Mutating a nanobody against a cupin from Acidobacteriota

Target, a cupin from Acidobacteriota (possibly one domain of the protein): MKHIKLIKDPIHDRNADDAKDKTVEQLYDGTFRRLVEVRLRNNAVLARHHADVPITVYCISGKGVFAAGSELDEFQELRPGTLLTLEAGIEHEVVADPEVHILVTKFKAN

Starting nanobody, numbered sequentially along the chain rather than by an antibody scheme: QVKLEESGGGSVQTGGSLRLTCAASGRTIDDYLVGWFRQAPGKEREFVSGITPSGSPFGYADSVKGRFTISRDNAKNTVDLQMNSLKPEDTAIYYCAAKDFSSTSIGTPGEFYWGQGTQVTVSS

The two are predicted to dock like this:
């Protein structure tokens, strides 16, 4: 029907569940992209992993570190407005300091 | 201007333990990202682990994970690296580096305040 699909407004979602130190929520899964919302609190860590597809990461709020590379030795501060991109297969880890809220877009290609 | 001084290095046998301390002076490091790096003879300097201003450890190298623990004590203006189950492969000069969290990434040598290094030698 419409071309626009409104998912939600994650910046204004003030009723998010604060009981968990780590939440990972799929917001959208389409043919070409998948949107994931990550909230980390109390110095939680999204442990080392990689995606099979390229990703972008946008920091909505809070503060943290994005560590990347085969030895996790590339570091980027996450703070509101930080936007970064990472190629497929690159190991990465996200660290809250003490809390961070990010939006991850995973790019599907064939 | 922040100055960093590493201590606690030395010689130990395989399986031994050492605790390195990075002591800061001139300014408090409460708001700094602090990392430990090491450089073995003939190798590039490698990142060992980092710690955020609020005390979140991160980025442990695979070769040290489970054996090394980074911690900070802002009251003492220090960051420590506890090294357990040491192996000959851990032999290196260990460097502390600190960067204001609001500037650039910690993983770029020469963009940080660096200590002078402390030698760790692990014999078989």
């Amino acid at each position: 029907m419409k071309h626009i699909k409104l998912i939600k407004d994650p910046i204004h979602d003030r009723n998010a569940d604060d009981a968990k130190d780590k939440t990972v929520e799929q917001l959208y899964d389409g043919t070409f992209r998948r949107l994931v919302e990550v909230r980390l609190r109390n110095n939680a860590v999204l442990a080392r992993h990689h995606a099979d597809v390229p990703i972008t990461v946008y920091c909505i709020s809070g503060k943290g570190v994005f560590a990347a590379g085969s030895e996790l030795d590339e570091f980027q501060e996450l703070r509101p407005g930080t936007l970064l991109t990472l190629e497929a297969g690159i190991e990465h880890e996200v660290v809250a300091d003490p809390e961070v809220h990010i939006l991850v877009t995973k790019f599907k290609a064939n | 201007q922040v100055k960093l001084e590493e201590s606690g290095g030395g010689s130990v046998q395989t399986g031994g333990s050492l605790r390195l301390t990075c002591a800061a002076s001139g300014r408090t490091i409460d708001d700094y990202l602090v990392g430990w790096f090491r450089q073995a003879p003939g190798k590039e300097r490698e990142f060992v682990s980092g710690i955020t201003p609020s005390g979140s450890p991160f980025g442990y190298a695979d070769s040290v994970k489970g054996r090394f623990t980074i911690s900070r004590d802002n009251a003492k203006n220090t960051v420590d690296l506890q090294m357990n189950s040491l192996k000959p492969e851990d032999t290196a000069i260990y460097y502390c580096a600190a960067k204001d969290f609001s500037s650039t990434s910690i993983g770029t040598p020469g963009e940080f305040y660096w200590g002078q290094g402390t030698q760790v030698t692990v014999s078989s």

All structures and binding effects here are computational predictions, with no experimental measurements behind them.

1. P53M+G59N+F101Y+I106T is predicted to lose affinity against the starting nanobody, which serves as the baseline. In that baseline, CDR2 residue G59 makes a backbone hydrogen bond to target E93, and CDR3 residue F101 packs against target V65 and E77. Binder P53 only grazes target D97, and binder I106 has no consistent contact. The candidate cannot be placed on the target with confidence, so its new contacts are unknown. Asparagine may restrict the backbone at position 59, or the tyrosine hydroxyl may fit poorly at 101, but no single mutation can be blamed.

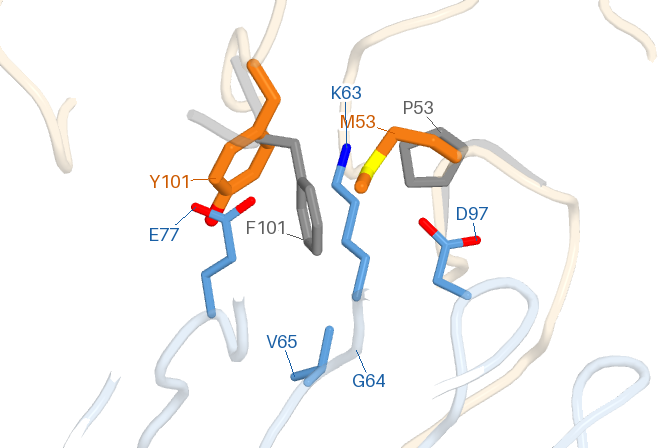
F101Y and P53M, laid onto the earlier pose near target K63, G64, V65, E77 and D97, with old side chains in gray, new ones in orange and target residues in blue. The close-ups each come from a single predicted structure, whose polar contacts are dashed; a bond that most other predictions lack is treated as absent in the text.

2. S102T makes the nanobody bind the target about as well as before, according to the prediction. In CDR3, S102 makes a backbone hydrogen bond to target R79, whereas the threonine only brushes target E77. Losing that bond has no clear cost, which suggests that the interface does not depend heavily on it. The baseline stays as it is.

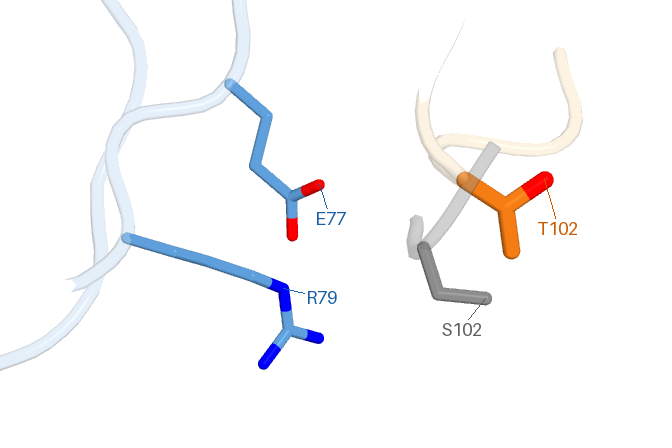
S102T with target E77 and R79.

3. With T52R+F58L+F101L+G107F, modelled binding deteriorates versus the baseline. In CDR2, T52 hydrogen-bonds to and packs against target D97, while F58 covers a hydrophobic patch formed by target V65, A67, F75 and V95. Binder F101 also rests on target V65, and binder G107 makes no lasting contact. The candidate yields no reliable pose. Leucine keeps the hydrophobic character of the phenylalanines but lacks their broad, flat faces, and arginine may be too long for the threonine's place despite the acid nearby. Either could contribute, and the mutations are set aside.

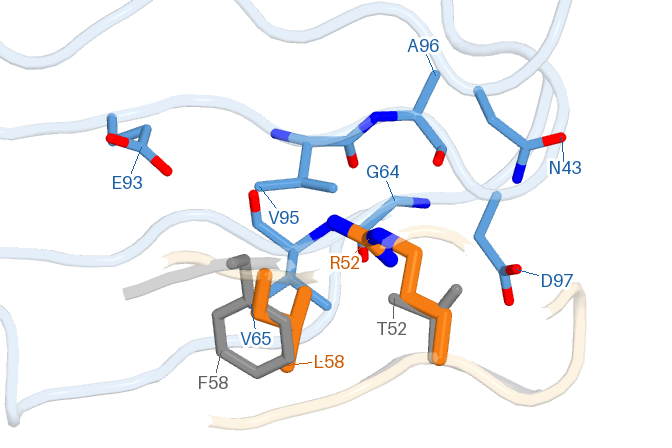
F58L and T52R, laid onto the earlier pose near target N43, G64, V65, E93, V95, A96 and D97.

4. For T52I+S54D+S56G+S105R, the predicted outcome is a loss of affinity. The CDR2 mutations fall in a network of small hydroxyl side chains: binder T52 bonds to target D97, S54 to target N43 and D97, and S56 to target N43 and the backbone of A96. In CDR3, S105 just reaches target Q76. The candidate's placement is too uncertain to read. It removes these hydroxyls together and would put an aspartate beside target D97, so lost hydrogen bonds and charge repulsion are plausible causes. The baseline is unchanged.

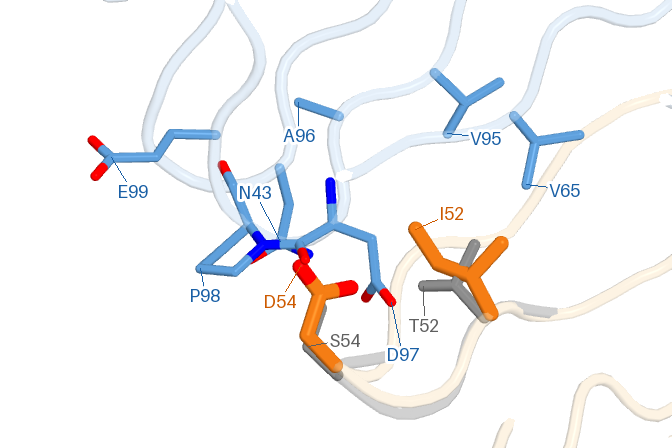
T52I and S54D, laid onto the earlier pose near target N43, V65, V95, A96, D97, P98 and E99.

5. P53H is expected to make the nanobody bind no differently. The CDR2 proline lies at the margin of the interface, in faint contact with target D97, which may be why replacing it matters little. The histidine candidate has no dependable pose, however, so this is weak evidence that the position is tolerant. P53 stays.

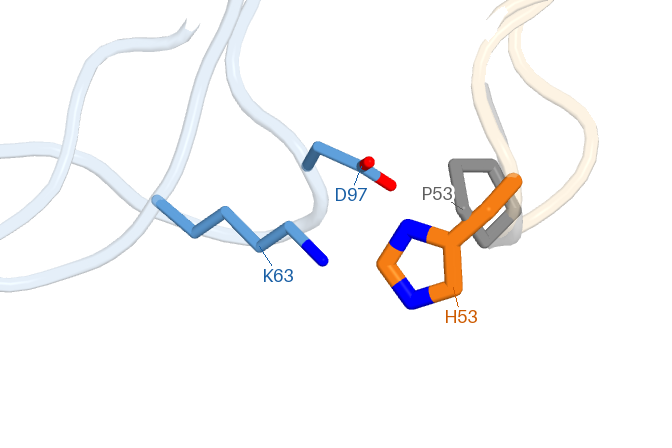
P53H with target K63 and D97.

6. With K99R, predicted binding improves over the baseline. The CDR3 lysine has no stable contact, but the arginine forms a salt bridge with target E77, and nearby binder F101 gains packing against target D97. Both side chains are positive, so the likely difference is geometry: arginine reaches slightly farther, and its flat guanidinium group pairs well with a carboxylate. K99R joins the baseline.

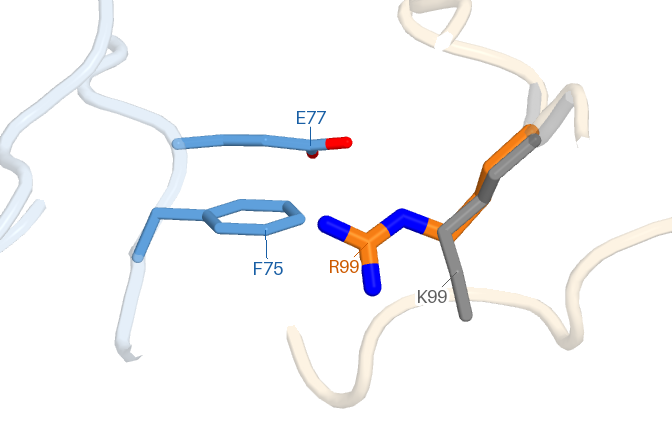
K99R with target F75 and E77.

7. For F58G+S103G+P109T, the predicted outcome is a large loss of affinity. In the baseline, binder F58 packs against target V65, F75 and V95. In CDR3, S103 only skims target K63 and R79, and P109 has no regular partner. No trustworthy pose emerges for the candidate. Stripping the ring from position 58 would leave the hydrophobic patch uncovered, making F58G the natural suspect, although the other mutations could also loosen CDR3. None is kept.

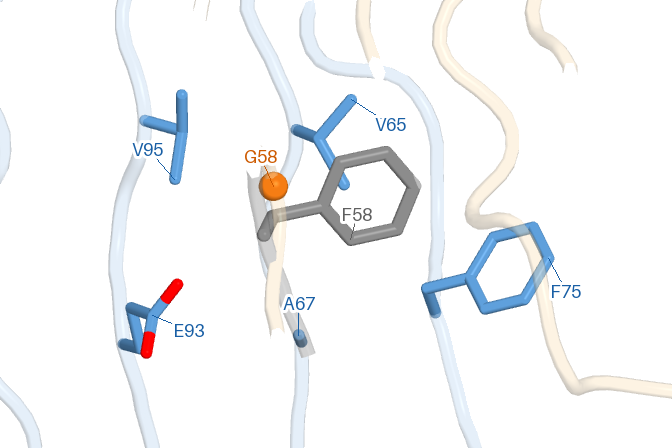
F58G, laid onto the earlier pose near target V65, A67, F75, E93 and V95.

8. S56F+R99S+F101Y+S105G makes the nanobody bind much worse in the model. Each replaced residue has a role in the baseline. Binder S56 hydrogen-bonds to the backbone of target A96, R99 pairs with target E77, and S105 makes a backbone bond to target R79. Binder F101 lies against target K63, G64, V65, E77 and D97, with a backbone bond to K63. The candidate has no convincing pose. Serine cannot supply the salt bridge, and the larger side chains at 56 and 101 may crowd their sites, but these effects cannot be separated. The baseline stands.

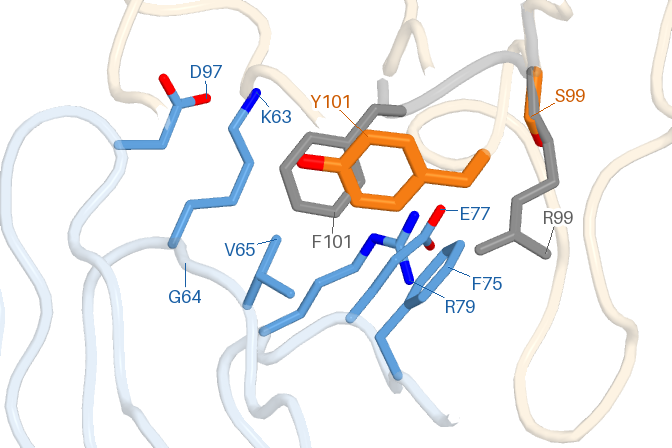
F101Y and R99S, laid onto the earlier pose near target K63, G64, V65, F75, E77, R79 and D97.

9. With T104D, computed binding deteriorates versus the baseline. Neither threonine nor aspartate at this CDR3 position touches the target consistently, so the contacts do not explain the result. Added negative charge might be unwelcome near a target surface rich in acids, but that is conjecture. T104 is retained.

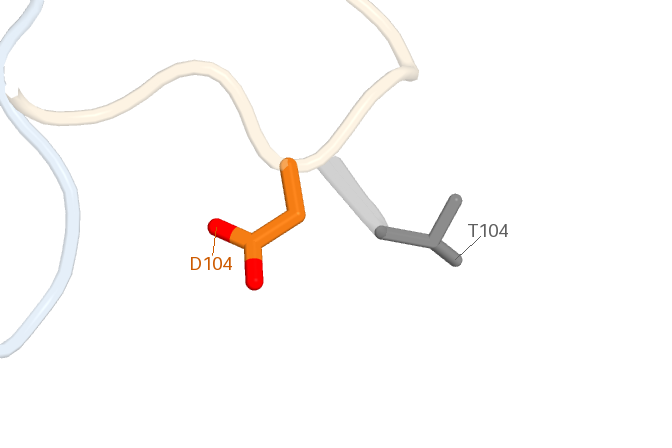
T104D, with the old binder laid onto the new pose and no target residue close enough to be drawn.

10. For P57A, the predicted outcome is a gain of affinity. Proline and alanine alike make only glancing contact with target V95. The difference appears next door in CDR2, where binder S56 now packs against that valine. Proline locks the backbone, so removing its ring may let the loop settle closer to the target. A mutation can thus help through its neighbors, and P57A is carried forward with K99R.

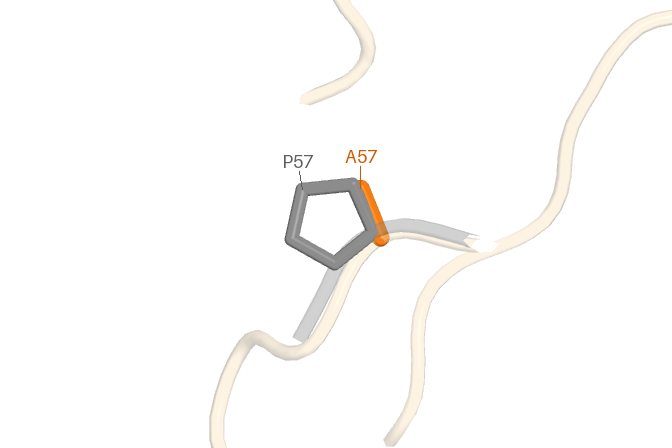
P57A, with no target residue close enough to be drawn.

11. S102L is predicted to make the nanobody bind worse. In the current baseline, the serine lightly touches target K63. The leucine gains a backbone hydrogen bond to target R79, but the rest of CDR3 gives up contacts: the backbone bonds from F101 to target K63 and from S103 to target R79 disappear, as does the packing of I106 on target G81. In this setting, the larger side chain seems to rearrange the loop at a net cost. The baseline is kept.

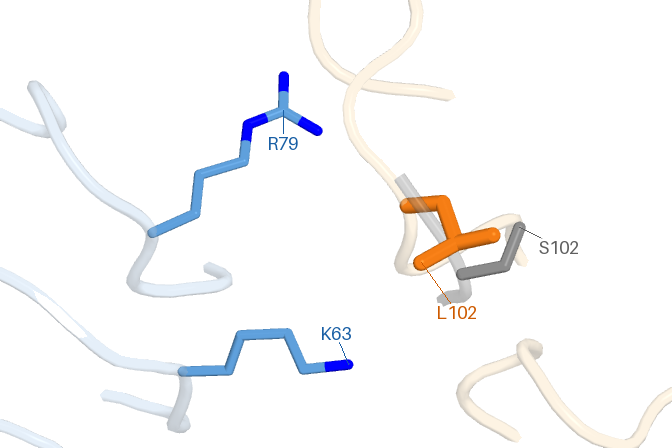
S102L with target K63 and R79.

12. With F112L, modelled binding deteriorates sharply versus the baseline. The CDR3 phenylalanine packs against target F75, while the leucine finds no lasting contact. Binder S56 also loses its packing on target V95, binder I106 leaves target G81, and framework E46 comes close to the like-charged target E71. Leucine apparently cannot stand in for the ring in this pose, and the disturbance spreads across the interface. The baseline does not change.

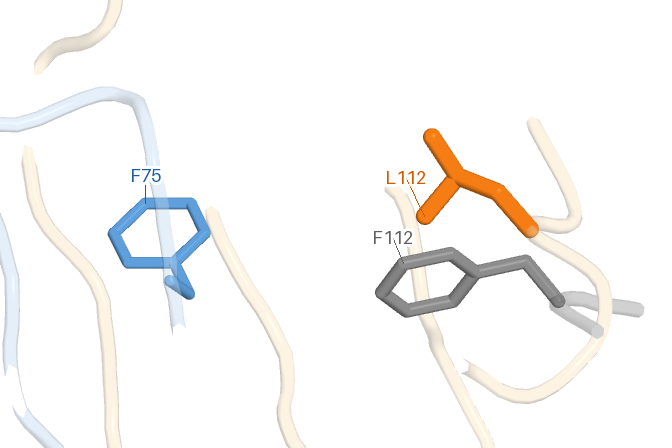
F112L with target F75.

13. For S56G+S102L+F112L, the predicted outcome is a gain of affinity, even though each leucine mutation lowers predicted affinity on its own. The pose shifts. Binder G56 only grazes target N43, V95 and A96, where the serine made hydrogen bonds and packed. Binder L102 brushes target E77 and R79 instead of K63.

Binder L112 now packs against target L72, in a helical segment, and so do CDR1 residue L33 and framework F37. Framework F47 gains target S70. In exchange, binder F58 loses target V65, and binder F101 loses its backbone bond to target K63 and its packing on D97. The hydrophobic cluster around target L72 plausibly pays for these losses. Glycine may permit the shift, but S56G is never tested alone, so the credit belongs to the combination, which enters the baseline.

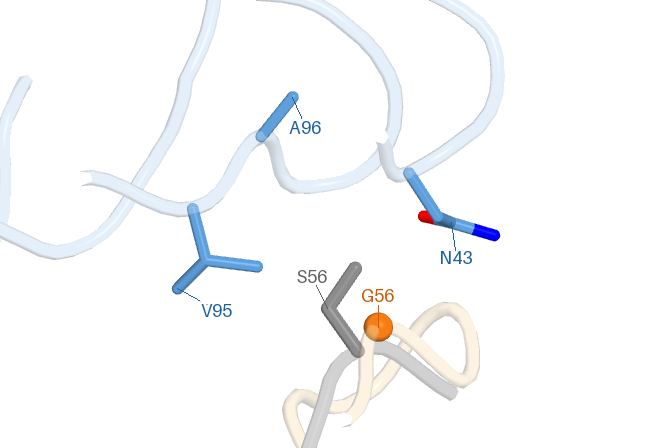
S56G with target N43, V95 and A96.

14. D100L+S103R+P109K+G110P makes the nanobody bind better, by prediction. None of the original CDR3 residues at these positions has a consistent contact in the baseline. Now binder K109 packs against target E74 and forms a salt bridge with it, P110 rests on target D73, and R103 makes backbone hydrogen bonds to target E77 and R79. Binder L100 stays out of contact.

Elsewhere, binder R99 recovers its salt bridge with target E77, F58 regains target V65, and F101 packs against target G64. Removing an acid and adding basic residues should suit the acidic stretch of target D73, E74 and E77, and proline may steady the loop. The individual contributions are unresolved, and the whole set is carried forward.

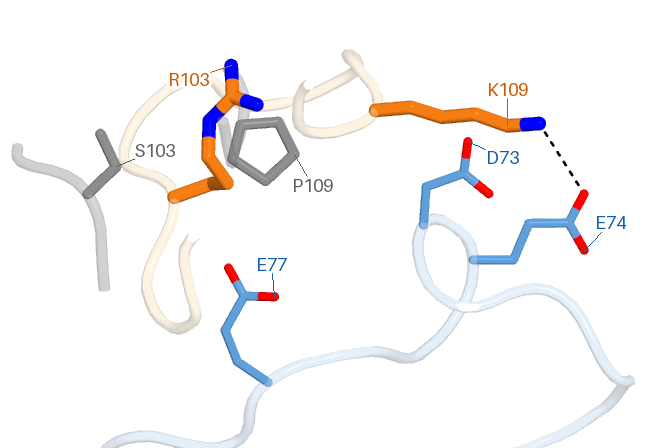
S103R and P109K with target D73, E74 and E77, the old binder laid onto the new pose.

15. With L33W, predicted binding deteriorates greatly versus the baseline. The CDR1 leucine is part of the cluster packed around target L72, and with tryptophan there the model settles on no credible pose. Tryptophan is also hydrophobic, but it is much bulkier and more rigid, so it probably overfills the space. L33 stays.

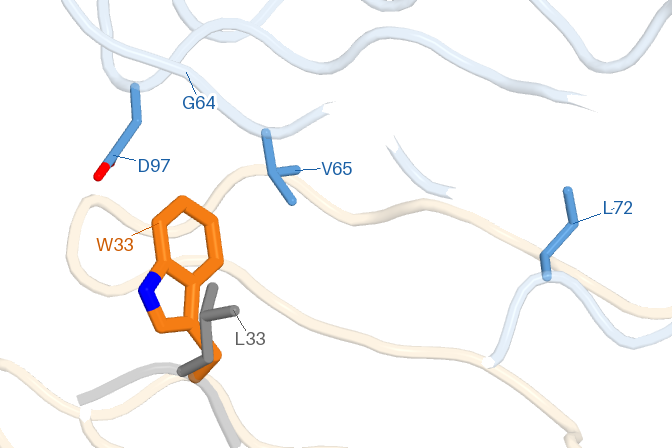
L33W with target G64, V65, L72 and D97.

16. For G59P, the predicted outcome is a loss of affinity. The CDR2 glycine makes a backbone hydrogen bond to target E93, on a strand, whereas the proline holds no contact. Binder S54 also loses its backbone bond to target N43. Proline has no amide hydrogen to donate and constrains the chain, which could account for both losses. G59 stays.

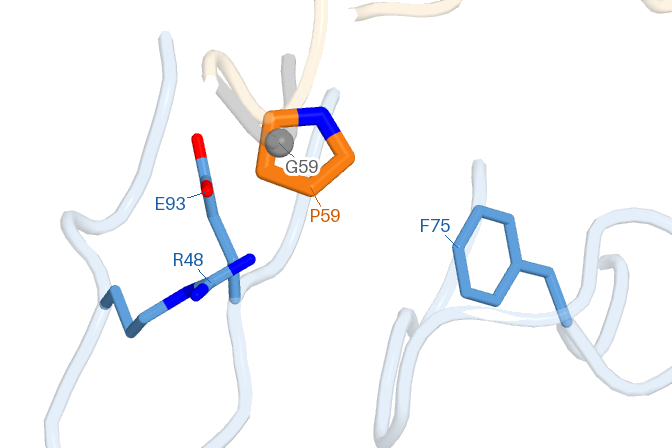
G59P with target R48, F75 and E93.

The best design overall is candidate 14, which carries S56G+P57A+K99R+D100L+S102L+S103R+P109K+G110P+F112L. It is predicted to bind far better than the starting nanobody, and its interface is modelled with confidence.

Final sequence: QVKLEESGGGSVQTGGSLRLTCAASGRTIDDYLVGWFRQAPGKEREFVSGITPSGGAFGYADSVKGRFTISRDNAKNTVDLQMNSLKPEDTAIYYCAARLFLRTSIGTKPELYWGQGTQVTVSS

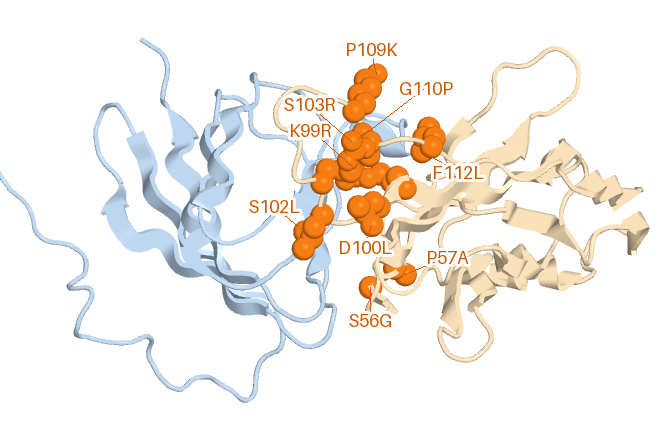
The final complex, with the target in pale blue, the binder in pale orange and the side chains that differ from the start as orange spheres.

The predictions favor a binder that covers the target's hydrophobic surfaces with well-fitted side chains. Binder F58 supplies an aromatic ring for target V65, A67, F75 and V95, with F47 alongside on target S70 and F75, and F101 across target K63 to V65. In the final pose, binder L33, F37 and L112 surround target L72, although leucine at 112 is favored only together with S56G and S102L.

Around this core, the predictions favor small hydroxyl side chains at binder 52 and 54 for target N43 and D97, alanine over proline at 57, and glycine at 59 for the backbone bond to target E93. The charges are complementary, with binder R99 facing target E77, K109 facing target E74, and framework D62 facing target R48.

They disfavor tryptophan at binder 33, proline at 59 and aspartate at 104. Less certainly, because those mutations come in groups, they also disfavor replacing F58 or F101, or removing the hydroxyls at 52 and 54.